A nanobody against a BrnT family toxin

The binder covers a surface formed by the toxin's N-terminal strand, a helix with both polar and hydrophobic side chains, and a nearby loop. The target is a BrnT family toxin from Candidatus Roizmanbacteria, possibly one domain of the protein.

Target sequence: MKRLIWDDINREHIKKHGVRVKEVNEAYLNKKLVSLSYLRRIKILGTTNKGRLLAIIISQNYCVVTARDMSRKERTKYYEKFKTD

Starting nanobody: QVQLQESGGGLVQTGGSLRLSCKASGRTSDIEAMAWSRQAPGKQREFVASIYVGNSKTYYSGSVKGRFTVSRDNAKETVYLQMNDLKPEDSAVYYCAAITQERRGRRVYVDVYWGRGTQVTVSS

The two are predicted to dock like this:
């Protein structure tokens, strides 16, 4: 598993979405759905230890770009993937 | 950098108890949290419980809350999972994990380390 990279900029940025660093790290560790997003970014759909559903956007070298709650479409995709197997 | 060794798995009857242990070695000072996850055959690995080193705060999945307790012995670098009221659906390989943080200048690098796992089998 590749290491996540944090700096002062991305730590501060995710606060604007009400997301904490530990929540991102948890969702990265837990079961997750990984896909390519626009602009060669990686989107991770994962779950925190408390069950919060996050969408995490990272660069190709695994620097955190942003993190936020999943949209309705993202939640549907996440549950479809893990409900079937 | 961090090595994890689980122990305490085995065969137990429904309603029984087991206590799992996970000993950490290597660069253990970087460990921010330790966690237990499990994987049953044909299923994805799922979160079970975690404990944070700094404040000892614990978290549990809904399926185990009230039955399982995670704890830590700082002196021995060991995390425990006390499993009570075991059910057949708790049968799985249980993995210990560690989340580490390493500061290098203005950047923090987060890693996850996994143990080899220990089998828990709960019979009817």
């Amino acid at each position: 598993m590749k290491r996540l990279i944090w700096d002062d900029i991305n730590r501060e940025h995710i606060k604007k979405h009400g997301v904490r660093v530990k929540e991102v790290n948890e969702a990265y560790l837990n079961k997750k759905l990984v896909s390519l997003s626009y602009l060669r970014r990686i989107k991770i759909l994962g779950t925190t230890n408390k069950g919060r559903l996050l969408a995490i956007i990272i660069s190709q070298n695994y620097c955190v770009v942003t993190a936020r709650d999943m949209s309705r479409k993202e939640r549907t995709k996440y549950y479809e993937k893990f409900k079937t197997d | 950098q961090v090595q994890l060794q689980e122990s305490g798995g085995g065969l137990v009857q429904t309603g029984g108890s087991l206590r799992l242990s996970c000993k950490a070695s290597g660069r253990t000072s970087d460990i921010e949290a330790m966690a237990w996850s499990r994987q049953a055959p044909g299923k994805q690995r799922e979160f079970v419980a975690s404990i944070y080193v700094g404040n000892s705060k614990t978290y549990y999945s809904g399926s185990v809350k009230g039955r399982f307790t995670v704890s830590r012995d700082n002196a021995k670098e060991t995390v425990y999972l006390q499993m009570n009221d075991l059910k057949p659906e708790d049968s799985a390989v249980y993995y210990c994990a560690a989340i580490t943080q390493e500061r290098r200048g203005r950047r923090v690098y987060v890693d996850v380390y996994w143990g080899r796992g220990t089998q828990v089998t709960v019979s009817s």

Numbering is sequential along each chain, with no antibody scheme. All structures here are computed, so read every effect on binding as a prediction.

At the start, the binder's CDR3 pairs with the target strand through backbone hydrogen bonds at L4 and W6, and forms salt bridges with R3 and D8. CDR2 meets target K22, E26, N49 and K50. Each mutant is compared with the parent sequence, the best design up to that point. Substitutions always refer to the binder.

1. I99T changes a CDR3 isoleucine that rests against target L29. The mutant is predicted to bind less well than the parent sequence. T99 only grazes L29, although framework F47 picks up target N30. A smaller, more polar side chain is probably a poorer neighbor for the leucine. I99 stays.

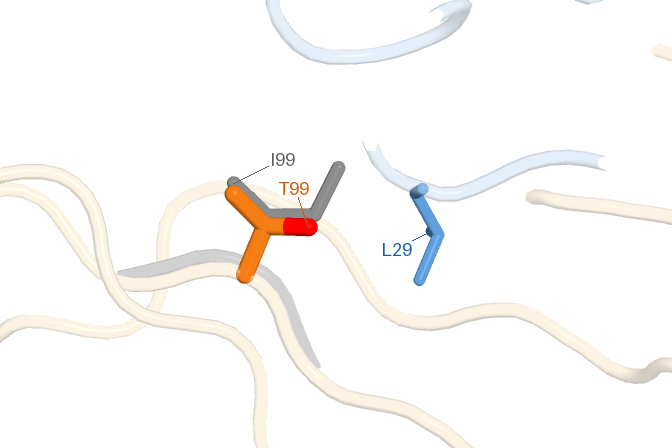
I99T beside target L29, with the old side chain gray, the new one orange and target residues blue. Throughout, dashed lines are the polar contacts of just the one model drawn; some don't hold up in repeat predictions, and the text doesn't count them.

2. V112I adds one carbon to a CDR3 side chain that touches target M1 and L29. It appears beneficial to predicted binding. I112 keeps both contacts and also reaches target Y28, so the extra carbon likely fills out a hydrophobic patch. This mutant becomes the parent sequence.

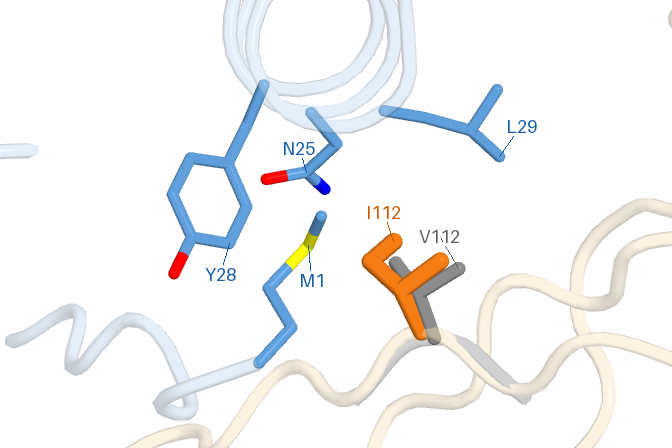
V112I with target M1, N25, Y28 and L29.

3. Y52R, N55K, R103F and V108P come together. In CDR2, Y52 lies against target K22 and hydrogen-bonds to E26, while N55 has no lasting contact. In CDR3, R103 sits near the like charge of target R11, and V108 pairs with the W6 backbone. Predicted affinity falls sharply, and no reliable complex emerges. Proline lacks an amide hydrogen and could disrupt strand pairing, but no substitution is isolated. All four are dropped.

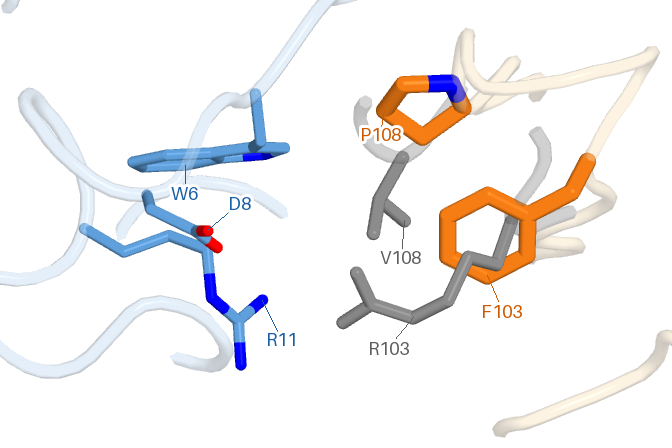
V108P and R103F laid onto the parent's pose, with target W6, D8 and R11.

4. A97L enlarges an alanine at the base of CDR3 that brushes target L29. Against the parent sequence, the computed outcome is strongly negative. The model cannot place the binder with confidence. Leucine may crowd the loop's base, even though its chemistry would suit L29. A97 is kept.

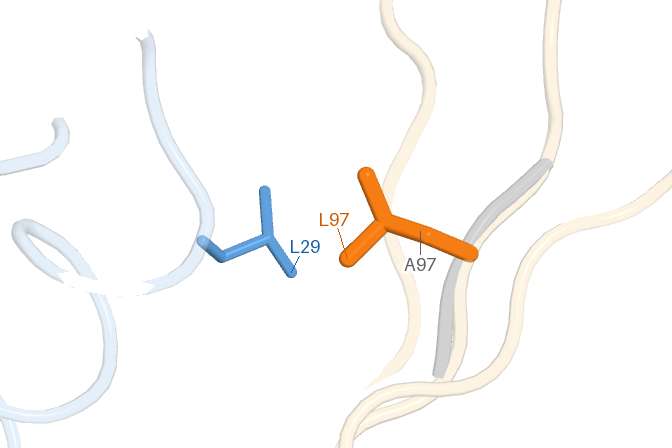
A97L laid onto the parent's pose, with target L29.

5. E32G, S50R, R106W and R107S span all three CDRs. E32 grazes target K22, S50 hydrogen-bonds to N49, R106 now lightly touches W6, D7 and D8, and R107 lies on I5. The set is predicted to be strongly affinity-reducing and is discarded. The binding mode becomes uncertain. Arginine may be too long to replace serine beside N49, though any of the four could contribute.

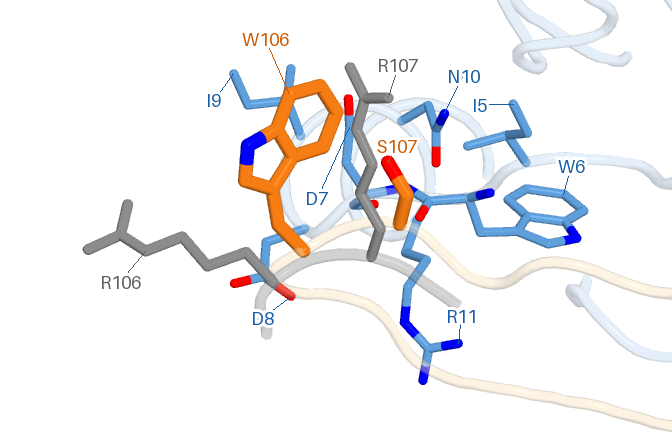
R107S and R106W laid onto the parent's pose, with target residues I5 through R11.

6. Y109W replaces a CDR3 tyrosine that packs against target R3 and I5. In the prediction, the mutant underperforms the parent sequence by a wide margin. It has no dependable pose, which suggests that the larger indole fits poorly over the strand. Y109 remains.

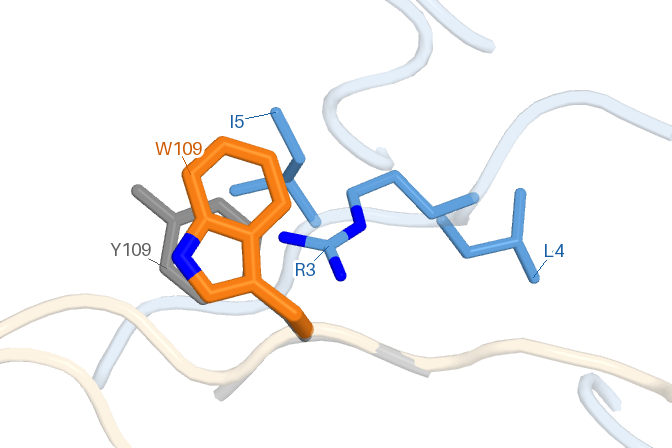
Y109W laid onto the parent's pose, with target R3, L4 and I5.

7. Y52W, R103M, V108K and I112R alter the contacts with target K22 and E26, R11, the W6 backbone, and the M1, Y28 and L29 patch, respectively. Together they appear highly detrimental to modeled binding. No convincing complex forms. A charge on the hydrophobic patch is one plausible cause, and loss of the tyrosine's bond to E26 is another. None is retained.

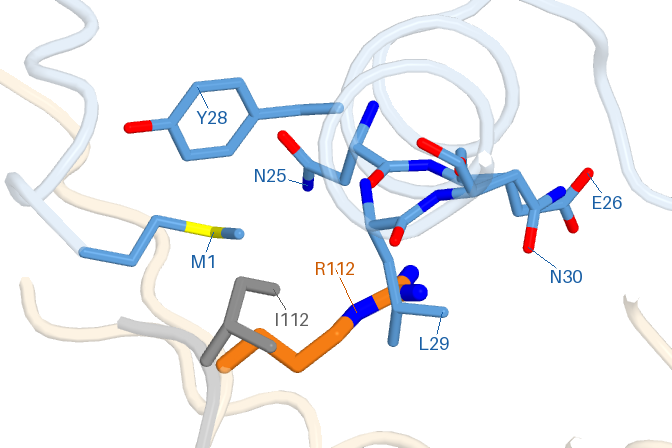
I112R laid onto the parent's pose, with target M1, N25, E26, Y28, L29 and N30.

8. A97Y, V108A, D111V and I112S all fall in CDR3. A97 and I112 border target L29, V108 pairs with W6, and D111 forms a salt bridge with R3. Expected affinity decreases greatly, and the parent sequence stands. The pose is unresolved. Added bulk at 97, a lost charge at 111 and a small polar group at 112 could each be responsible.

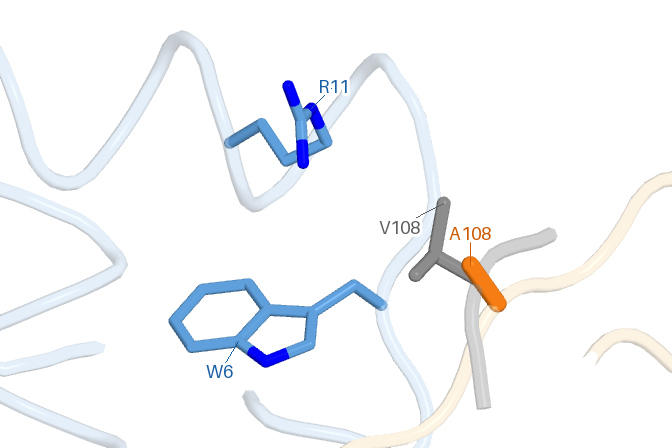
V108A laid onto the parent's pose, with target W6 and R11.

9. E32S shortens a CDR1 glutamate that only just reaches target K22. The computed result is far worse than for the parent sequence, so E32 stays. S32 makes no persistent contact, and binder I99 loses a contact it had been making with target N25. Attraction to the lysine may matter, but these small changes do not explain so large a loss.

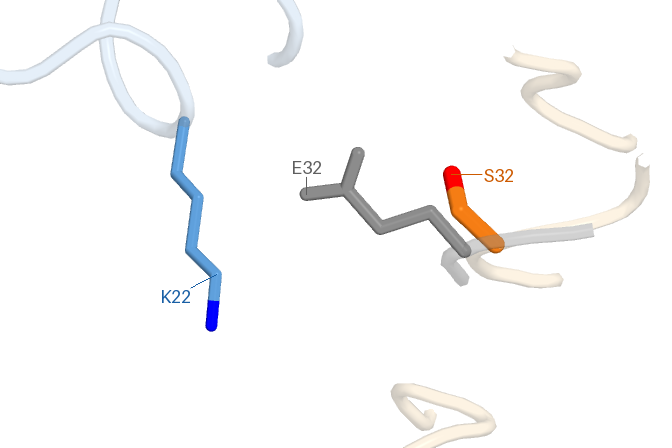
E32S with target K22.

10. V110P replaces a CDR3 valine that pairs with the backbone of target L4 and packs against N25. It rates as strongly affinity-reducing in the model and is set aside. The binder finds no trustworthy position. Proline cannot donate a backbone hydrogen bond and restricts the chain, so it probably breaks the pairing.

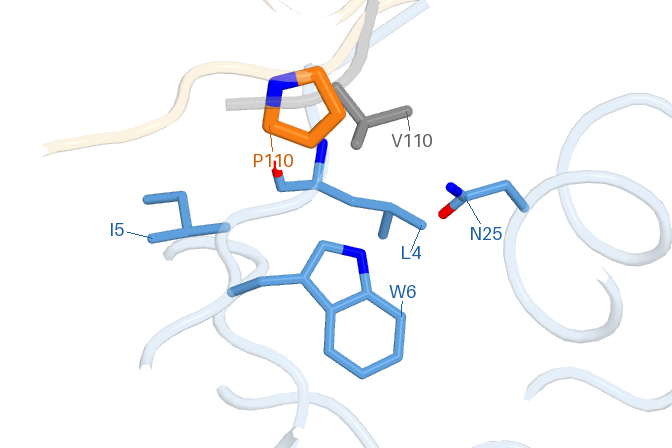
V110P laid onto the parent's pose, with target L4, I5, W6 and N25.

11. I99F, R103T, R107V and Y109I change CDR3 residues that meet target N25 and L29, R11, I5, and R3 and I5, respectively. The mutant is predicted to fall far short of the parent sequence and is not kept. Its placement is unreliable. A ring may crowd position 99, or be missed at 109; the causes cannot be separated.

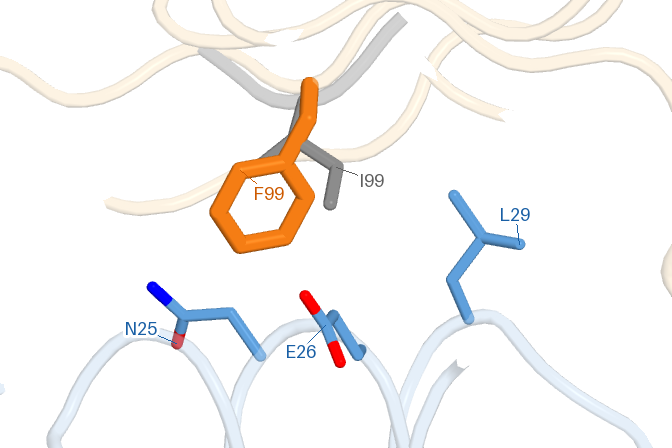
I99F laid onto the parent's pose, with target N25, E26 and L29.

12. Y59R, V108I, D111E and I112M are combined. CDR2 Y59 now rests on target N49 and K50, while the CDR3 residues meet W6, R3 and the hydrophobic patch. The combination appears very damaging to predicted binding and is dropped. No firm pose is found. Arginine could repel K50, and three individually conservative changes may together strain CDR3.

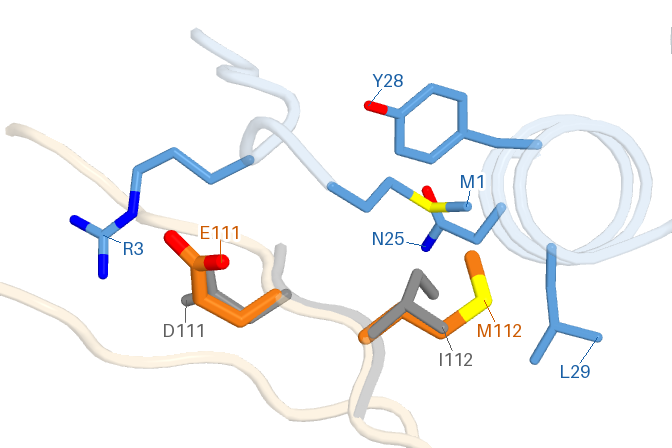
I112M and D111E laid onto the parent's pose, with target M1, R3, N25, Y28 and L29.

13. D111G removes the CDR3 side chain that packs against target R3 and pairs with its charge. Predicted affinity drops steeply, leaving no credible complex. Glycine both forfeits the salt bridge and loosens the backbone next to the strand pairing, and either could account for the loss. D111 stays.

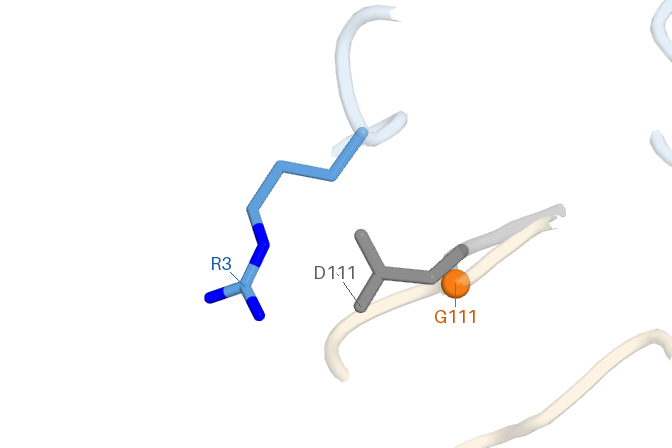
D111G laid onto the parent's pose, with target R3.

14. A33M, Y59Q, I99L and Q101E arrive together. A33 in CDR1 has no stable contact, Y59 lies on target N49 and K50, I99 touches N25 and L29, and Q101 in CDR3 skims N25. The computed outcome is positive for binding, and the mutant becomes the parent sequence. M33 lightly touches target E26, L29 and N49, Q59 keeps the tyrosine's partners, L99 retains only N25, and E101 hydrogen-bonds to N25. The new bond and methionine's reach may both help, but neither is tested alone.

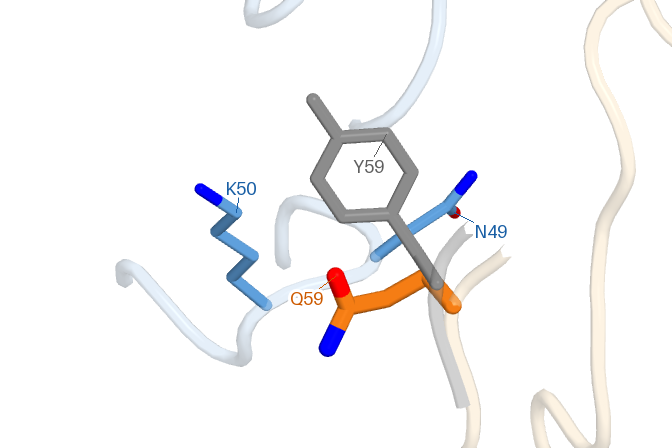
Y59Q with target N49 and K50.

15. S56G changes a CDR2 serine that makes no regular contact with the target. It is predicted to be roughly affinity-neutral. G56 also stays clear of the toxin, so there is presumably little to gain or lose. The parent sequence keeps S56.

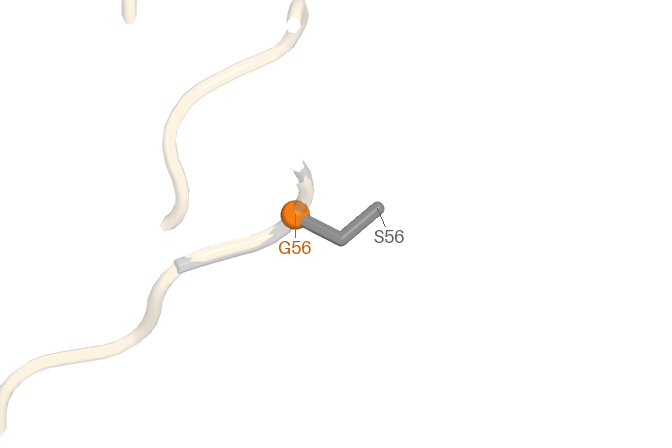
S56G, with no target residue near enough to draw.

16. Y109F removes the hydroxyl from the ring lying on target R3 and I5. The mutant's predicted binding about matches that of the parent sequence, which is retained. F109 keeps both contacts. Taken with Y109W, this suggests that ring size matters more than the hydroxyl.

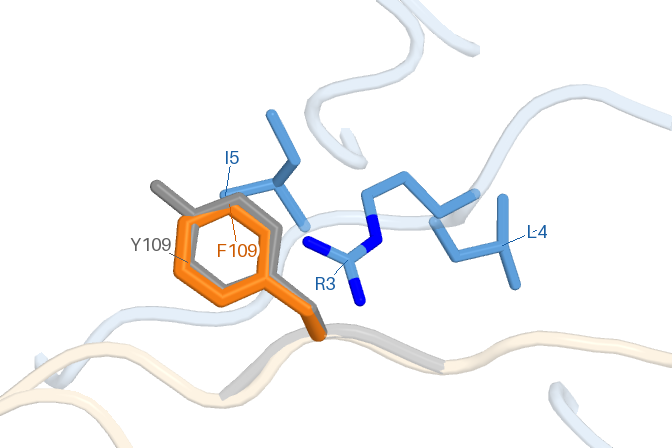
Y109F with target R3, L4 and I5.

17. Y52S, R107D, V108I and D111G affect the contacts with target K22 and E26, I5, W6 and R3, respectively. They appear severely detrimental to predicted binding and are discarded. The model settles on no clear pose. D111G had this effect alone in the earlier parent sequence and may suffice here, so we learn little about the others.

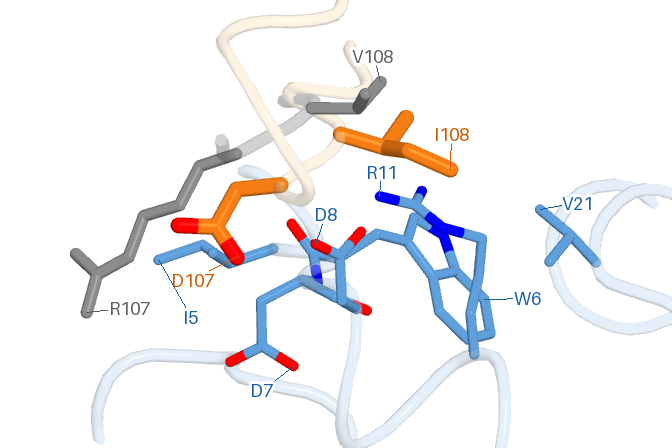
V108I and R107D laid onto the parent's pose, with target I5, W6, D7, D8, R11 and V21.

The best design is mutant 14, carrying A33M, Y59Q, I99L, Q101E and V112I. It is predicted to bind far better than the starting nanobody, with a confidently modeled interface.

Final sequence: QVQLQESGGGLVQTGGSLRLSCKASGRTSDIEMMAWSRQAPGKQREFVASIYVGNSKTQYSGSVKGRFTVSRDNAKETVYLQMNDLKPEDSAVYYCAALTEERRGRRVYVDIYWGRGTQVTVSS

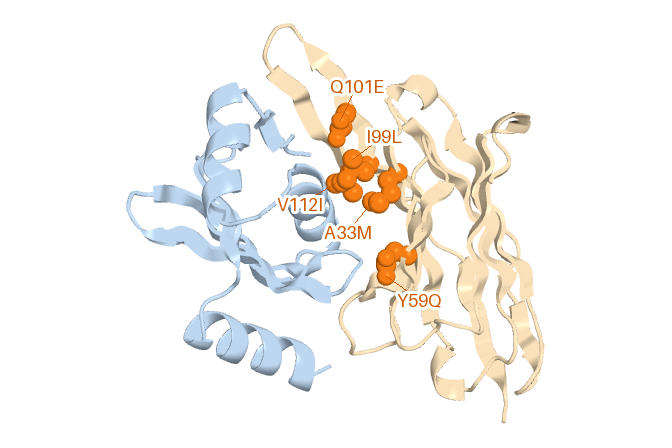
The final complex, with the target pale blue, the binder pale orange and side chains that differ from the start as orange spheres.

What does this target want? The predictions favor a CDR3 that pairs with its strand, with binder V108 against W6 and V110 against L4. Alongside, they favor tyrosine or phenylalanine at 109 over target R3 and I5, and aspartate at 111 facing R3. Binder E102 and R106 add salt bridges to R3 and D8.

On the helix, the predictions favor aliphatic side chains: isoleucine at 112 against target Y28 and L29, and isoleucine or leucine at 99, with a small residue at 97. Polar partners complete the modeled interface, with binder E101 bonding to N25, Y52 to E26 and S50 to N49. M33, Q59, L99 and E101 are supported only as a group.

The predictions argue against proline at 110, glycine at 111, tryptophan at 109, leucine at 97, threonine at 99 and serine at 32, where even a glancing contact proves a poor guide to what can be changed.